The binder covers a largely helical surface of a DinB family protein from a Chloroflexota bacterium. Nonpolar and aromatic side chains lie in the middle of this surface, with lysines on one side and a cluster of arginines on the other. The binder is a helical miniprotein of 79 residues. Every structure and outcome here is a computed prediction, and none comes from an assay.

Target sequence: MSHRQDALRAKLVEAQRELLQTLDTVSDDDWQRVGPNNEGWSIRDLLVHLTTSEVGFVPTLKKMAAGQGGVPQDFDPNRWNAGQSRRNTEASPAMLRQQLETAHQEMLQLLETLDDTALDQRGHMSSGVDGSTEDNFLLVASHKRSHTEDMRAALSQASNVAS

Starting binder sequence: MSEELREEKESLLAAIKHAAREHDSLALEFFKAYARSFKNNPQDRKDLLSFLKSQEERAKKEGEEELAEMLRELIEVVQ

Predicted starting complex, target first:
Amino acid sequence: MSHRQDALRAKLVEAQRELLQTLDTVSDDDWQRVGPNNEGWSIRDLLVHLTTSEVGFVPTLKKMAAGQGGVPQDFDPNRWNAGQSRRNTEASPAMLRQQLETAHQEMLQLLETLDDTALDQRGHMSSGVDGSTEDNFLLVASHKRSHTEDMRAALSQASNVAS
Amino acid sequence: MSEELREEKESLLAAIKHAAREHDSLALEFFKAYARSFKNNPQDRKDLLSFLKSQEERAKKEGEEELAEMLRELIEVVQ
């Protein structure tokens, strides 16, 4: 693995470790907790969002790394994202976590196949951010870490009040 | 079946048809990832599976071999 691949892998692995450590602390009663400034999103809503995002990031990064832009032509991401959200209202946290962990491993496997030319390819992810493949791998890690912090804030706030 | 689910399936089919015409195998990987998520809701999974099988039969009948192949692969991930 190149130095760039090693650095990206380290950020992805650390973000995943932090998320899984946080999920391990969430009890059945905690999933409905809402933290400050989360726009009404519960911890469960954050897990749905992270899982569906990670699942979609893998094939998007694969197309981007191949120089094919990212999101497929004629794909309507708003319509499909709404459908994904609706379908996951009944998915268990355990099922969502398993799907997220699978997507994470696929992400690492993809990264291991990429050379510098692939990492330099530019594209667009559903977030509206344009950047290189490398930039978008960094975004995957930072997005995951940001929402892990949102979950931790929700857990900490409830601990200070309910206990 | 909800109007939103019907529109979603029709939108997916249109995107698959475009990808088949362009021989875009990487778009198929994208569609597989999203179709696989239907397994998170048993009713939507069953509905999508029925829809895909119907469209695969139509594609075969109309001689649209690449579309039929893409639909077959999506059926496999939803089953």

In the starting model, the binder's second helix lays Leu26, Phe30, Phe31 and Tyr34 across the target, reaching from Lys62 and Lys63 past Pro59, Pro72 and Phe75 to Trp80. Acidic residues on the binder's first and third helices face the target's Arg79, Arg86 and Arg87. Throughout, residues numbered up to 44 are the binder's, and those from 52 upward are the target's. Each variant is built on the reference, meaning the best design so far, and compared with it.

The binder bearing Glu8 to Asp and Ser37 to Met is predicted to engage the target more tightly than the starting design does. On the first helix, the shorter Asp8 keeps the salt bridges to Arg86 and Arg87 and adds Arg79. On the second, Met37 gives up serine's hydrogen bond to Gln84 and lies against both Gln84 and Val55. Better charge pairing and more nonpolar contact could each help, but they arrive together. Both substitutions pass into the new reference.

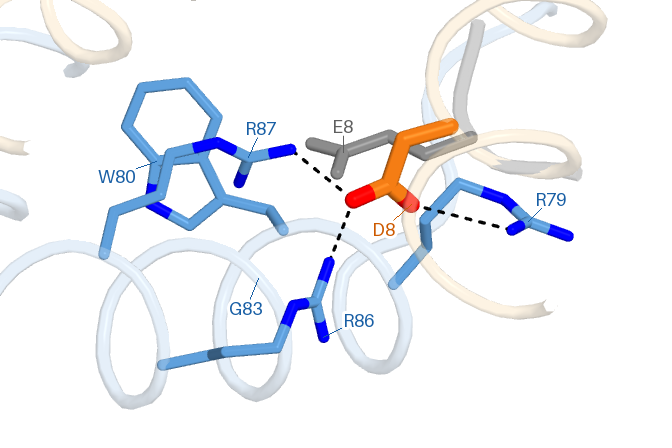
Glu8 to Asp near the target's Arg79, Arg86 and Arg87, with the old side chain in gray, the new one in orange and target residues in blue. Only one of the repeated predictions is pictured each time, with dashes for its possible hydrogen bonds; the text goes by what most predictions agree on, which may be fewer bonds.

Following Phe31 to Trp and Phe38 to Gln, the binder is expected to bind more weakly. Trp31 meets the same Pro72, Asp74 and Phe75 as the phenylalanine, so its larger ring finds no new partner. Gln38 stays against Arg87 and adds a hydrogen bond. Losing an aromatic face beside that arginine may cost more than the bond returns, though the contacts do not settle this.

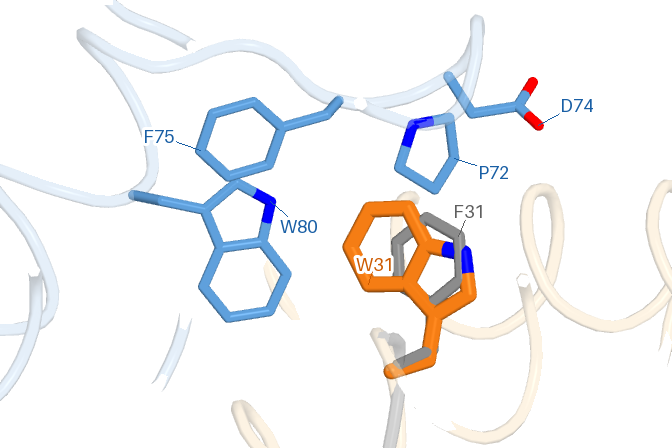
Phe31 to Trp beside the target's Pro72, Asp74 and Phe75.

For Glu4 to Tyr with Leu26 to Phe, predicted affinity is severely compromised. The binder can no longer be placed reliably, so only the old contacts offer clues. Glu4 merely grazes Arg86, whereas Leu26 rests against Lys62 and Lys63. A lysine has a hydrocarbon stem beneath its charged tip, and a rigid ring may fit those stems less well than leucine does.

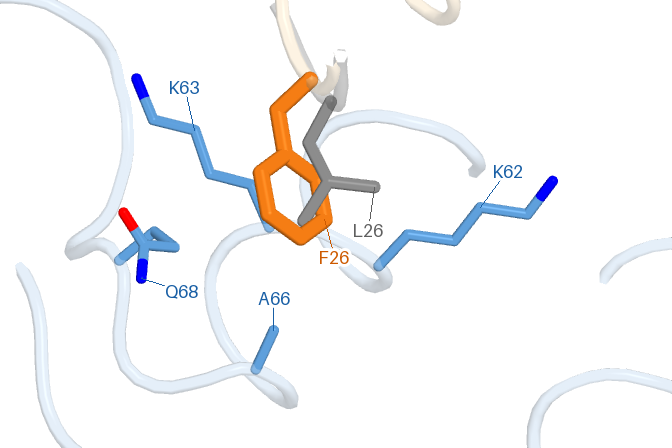
Leu26 to Phe near the target's Lys62, Lys63 and Gln68.

Relative to the reference, Glu4 to Ser with Leu26 to Val probably binds far worse, and its position on the target is uncertain. Valine is shorter than leucine and branches next to the backbone, so it may fall short of the lysines and suit the helix less well. The loss of charge at position 4 could also contribute.

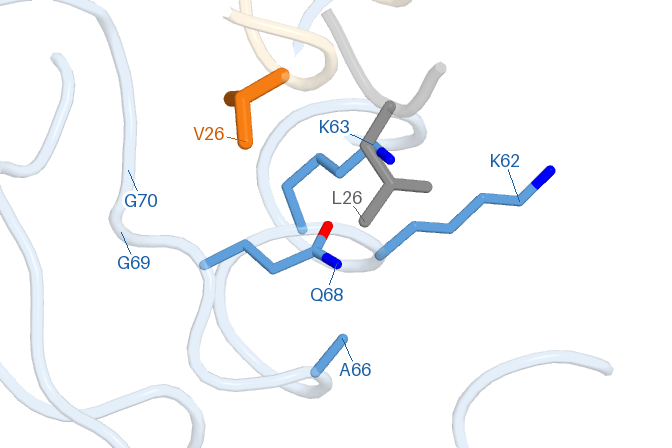
Leu26 to Val near the target's Lys62, Lys63 and Ala66.

With Phe38 to Gln and Asn40 to Thr, the modelled binder engages far less tightly than the reference and has no dependable orientation. In the reference, Asn40 hydrogen-bonds to Asn88 and Gln99 and touches Met95. Threonine lacks the amide that serves those polar partners. Gln38 appeared earlier in a milder loss, which casts suspicion on Thr40 without isolating it.

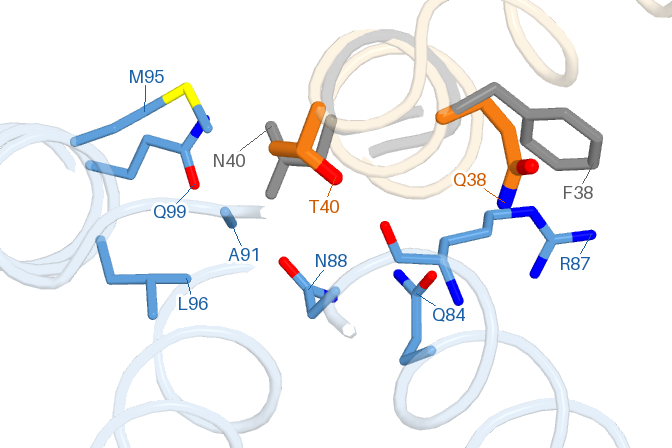
Asn40 to Thr and Phe38 to Gln, overlaid on the reference's pose, near the target's Arg87, Asn88, Met95 and Gln99.

After Phe30 to Pro and Tyr34 to Lys, predicted binding is much weaker, and no trustworthy complex emerges. The substitutions remove the rings that cover Pro59, Pro72, Phe75 and Trp80. Proline also lacks the backbone hydrogen a helix needs, while lysine brings positive charge toward the arginines. Both shape and chemistry may therefore suffer.

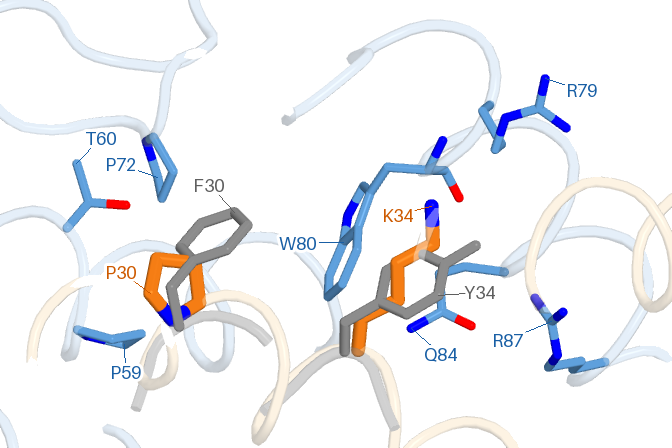
Phe30 to Pro and Tyr34 to Lys, overlaid on the reference's pose, near the target's Pro59, Pro72 and Trp80.

Glu7 to Lys with Tyr34 to Phe leaves computed affinity compromised. Phe34 retains Trp80 and adds Phe75, but Lys7 replaces a salt bridge to Arg79 with a close approach of like charges. That repulsion is the likelier cause, even though the binder's Glu4 now pairs with Arg79. Elsewhere, His18 loses its hydrogen bond to Asp74.

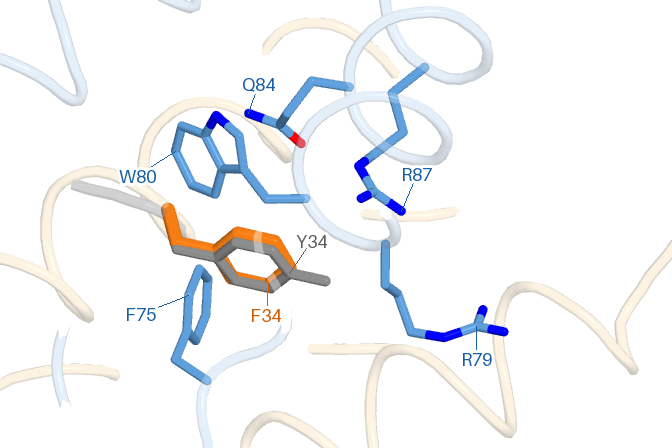
Tyr34 to Phe beside the target's Phe75 and Trp80.

Compared with the reference, Glu7 to Asp with Glu29 to Asn probably binds much worse, with no reliable placement. Aspartate keeps the charge at position 7 but may be too short to reach Arg79. Glu29 only brushes Pro59, so its contacts explain little, although asparagine is generally less favorable in a helix.

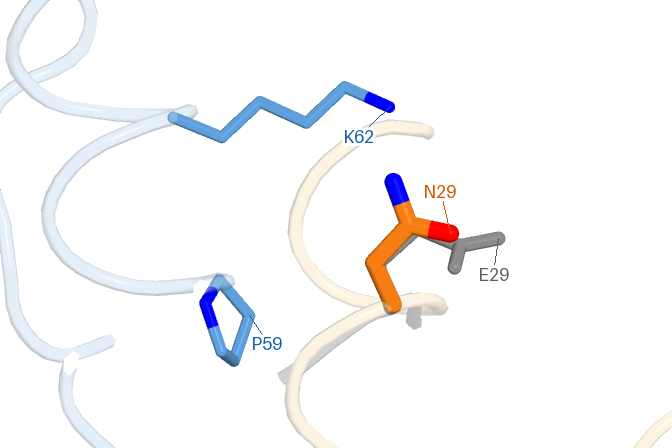
Glu29 to Asn near the target's Pro59 and Lys62.

The binder bearing Ala27 to Ser and Asp44 to Glu is predicted to hold the target more tightly than the reference does. Where alanine scarcely reaches Lys63 and Pro72, Ser27 hydrogen-bonds to the lysine and rests on the proline. On the third helix, the longer Glu44 pairs with Arg86 as well as Arg87. Leu26 also gains Gln68, and Phe30 gains Trp80, suggesting a closer overall fit. Neither substitution can be credited alone, and both carry forward into the new reference.

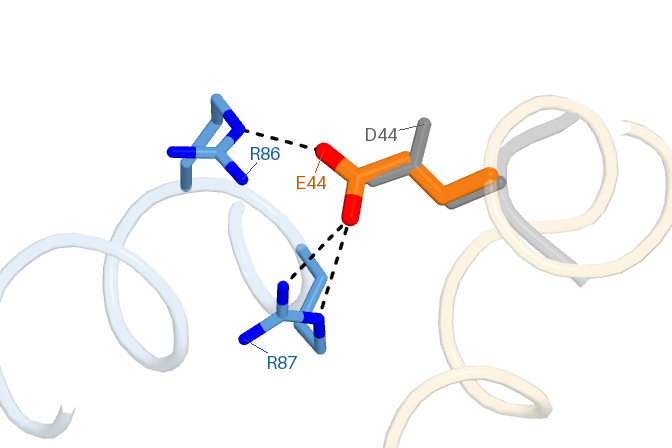
Asp44 to Glu beside the target's Arg86 and Arg87.

Following Ala15 to Ser and Ala33 to Val, the binder is expected to bind far more weakly. Val33 makes fuller contact with Val55 and Pro59 than alanine does. However, Ser15 loses alanine's contact with Asp74, and Phe31's contact and His18's hydrogen bond to that residue also disappear. The added bulk may tilt the binder away from this target loop.

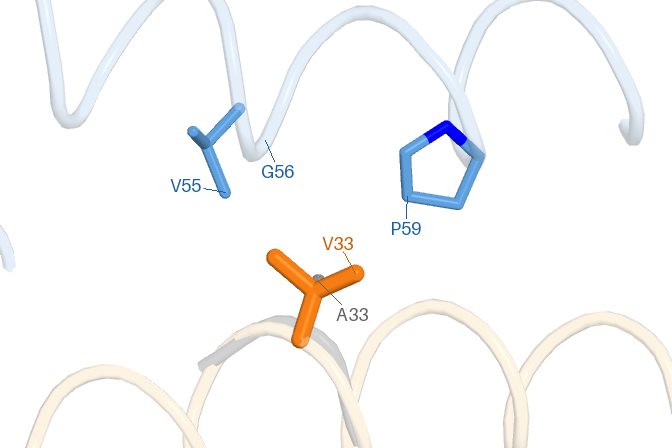
Ala33 to Val beside the target's Val55, Gly56 and Pro59.

Predicted affinity for Asp8 to Trp with Asp24 to Trp is badly compromised, and the model cannot settle on a bound arrangement. Asp8 normally pairs with the arginine cluster, and Asp24, in a binder loop, with Lys63. Bulky, neutral rings can form none of those salt bridges, which plausibly undermines both sides of the interface.

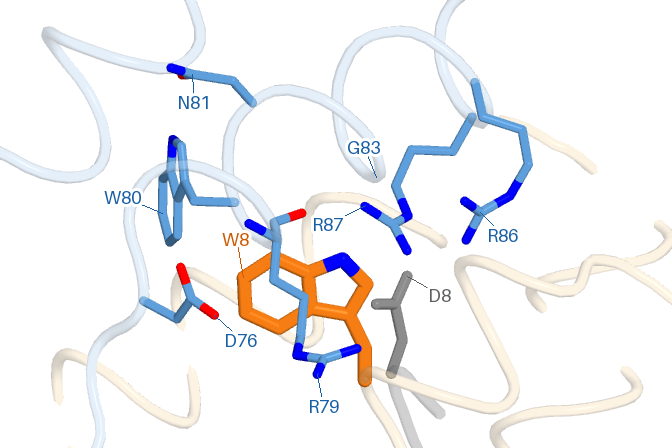
Asp8 to Trp, overlaid on the reference's pose, near the target's Arg79, Arg86 and Arg87.

Relative to the reference, Leu5 to Val with Tyr34 to Glu probably binds about the same. Val5 makes more contact with Arg86 than leucine does, and Glu34 still lies against Trp80, while contacts with Asp74 are lost. Position 34 thus seems not to require a ring, perhaps because an acid suits the nearby arginines, although Val5 could mask a cost. The reference stays unchanged.

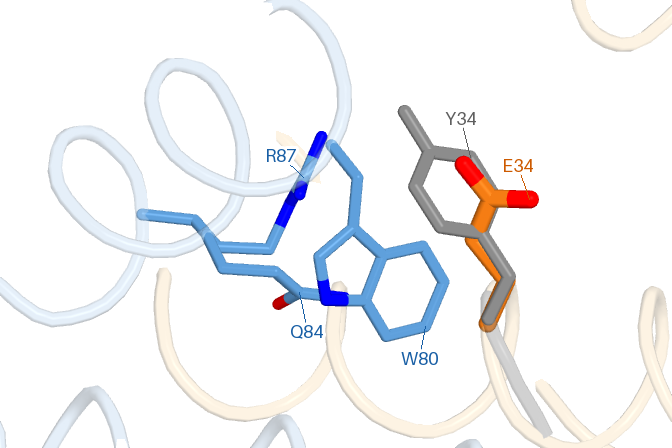
Tyr34 to Glu near the target's Trp80, Gln84 and Arg87.

With Ala15 to Ser and Leu26 to Ala, the modelled binder engages less tightly than the reference. This time Ser15 hydrogen-bonds to Asp74, while His18 loses its own bond there. Ala26 keeps Lys63 but no longer reaches Lys62 or Gln68, and the neighboring salt bridge from Asp24 to Lys63 disappears. The small side chain probably leaves this patch poorly covered.

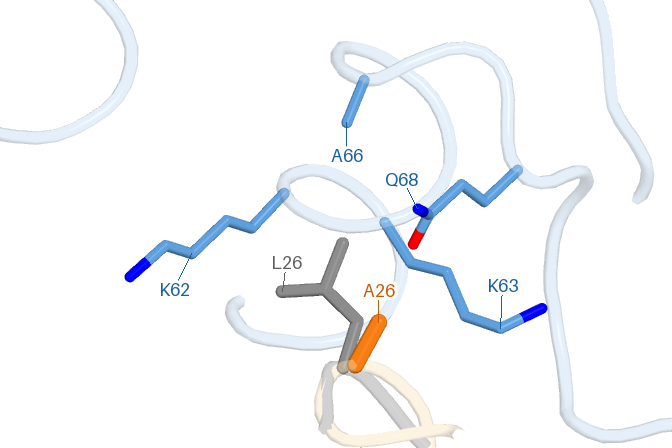
Leu26 to Ala near the target's Lys62, Lys63 and Gln68.

After Leu5 to Val and Leu26 to Ala, computed binding is much weaker. Val5 again meets Arg86 and Ala26 again retains only Lys63, while Asp8 loses its salt bridge to Arg79. Since Val5 was tolerated alongside Glu34, Ala26 is the stronger suspect. The different sizes of the losses with Ala26 suggest that the accompanying substitution matters too.

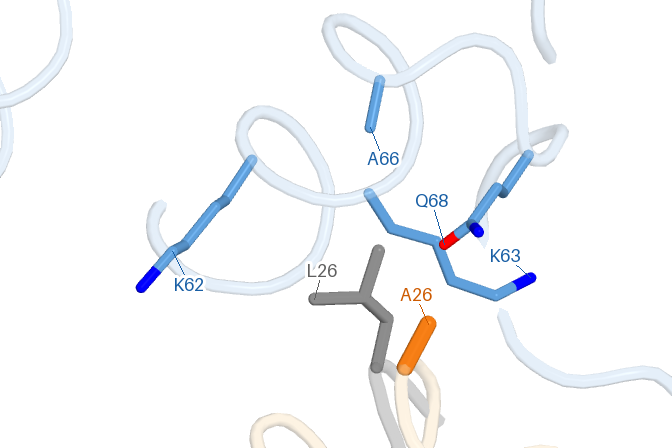
Leu26 to Ala, in the variant with Val5, near the target's Lys62, Lys63 and Ala66.

Glu7 to Ala with Leu26 to Ile leaves predicted affinity strongly compromised. Ala7 cannot form the salt bridge and hardly reaches Arg79. Isoleucine matches leucine in size but branches earlier, and it keeps Lys63 while losing Lys62 and Gln68. Contacts with Asp74 also fall away. Shape appears to matter at position 26, though the missing charge may account for much of the loss.

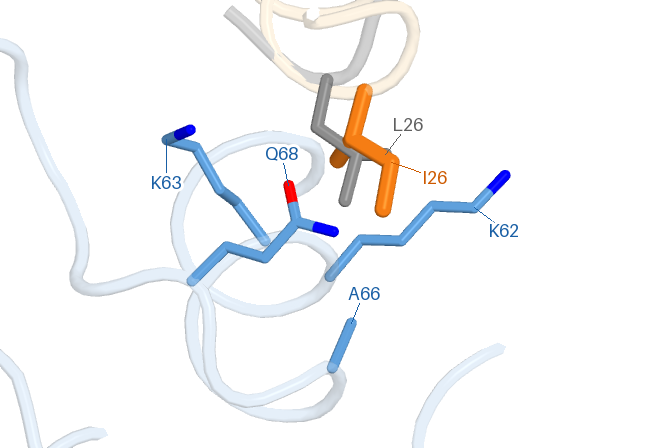
Leu26 to Ile near the target's Lys62, Lys63 and Gln68.

Against the reference, Asp8 to His with Leu26 to Phe probably binds far worse, and the prediction offers no credible docking. A mostly neutral histidine cannot replace aspartate's charge among Arg79, Arg86 and Arg87. Phenylalanine once more displaces the leucine that fits Lys62, Lys63 and Gln68. Either change could be responsible.

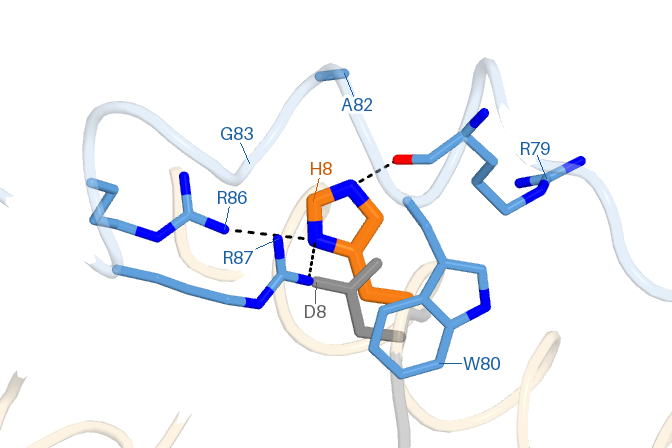
Asp8 to His near the target's Arg79, Arg86 and Arg87.

The binder bearing Glu4 to Asp and Met37 to Val is predicted to engage far less tightly than the reference does. Asp4 remains at the fringe, only skimming Arg79 and Arg86. Val37 touches Trp80 but gives up methionine's contacts with Val55 and Gln84. Lost reach at position 37 is the more likely explanation, and new contacts from Ala33 to Pro59 and Tyr34 to Phe75 do not make up the difference.

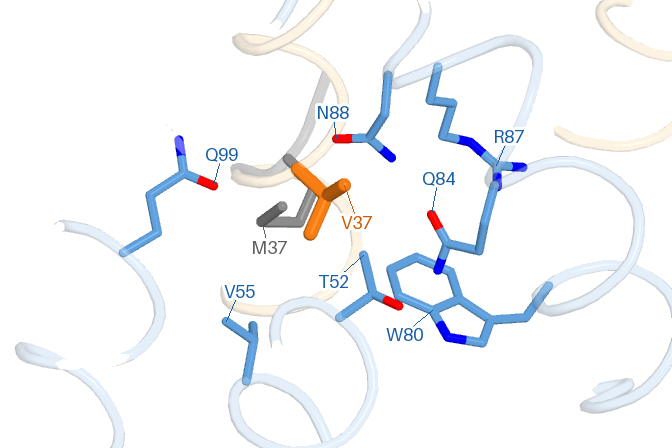
Met37 to Val near the target's Val55, Trp80 and Gln84.

The best design overall carries Glu8 to Asp, Ala27 to Ser, Ser37 to Met and Asp44 to Glu. It is predicted to bind far better than the starting design, and its interface is modelled with confidence.

Final binder sequence: MSEELREDKESLLAAIKHAAREHDSLSLEFFKAYARMFKNNPQERKDLLSFLKSQEERAKKEGEEELAEMLRELIEVVQ

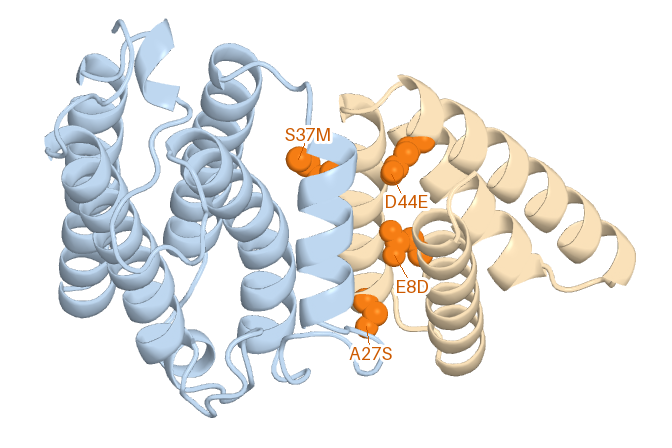
The whole final complex, with the target in pale blue, the binder in pale orange and the side chains that differ from the start as orange spheres.

For this target, the predictions favor a nonpolar center flanked by acids, with the caution that every substitution was tried in a pair. On the binder, Phe30 and Phe31 cover the region around the target's Pro72, leucine at 26 fits the stems of Lys62 and Lys63, and a long, flexible methionine at 37 reaches Val55. Glu7, Asp8 and Glu44 meet the target's arginines, with Phe38 against Arg87, while Asp24 and a small polar Ser27 serve Lys63. Asn40 supplies an amide for Asn88 and Gln99, and Ala15 and His18 meet Asp74. Positions 5 and 34 appear to allow some freedom. The predictions argue against neutral or positive replacements for the acids facing the arginines, proline within the second helix, and smaller, aromatic or early-branching substitutes for Leu26.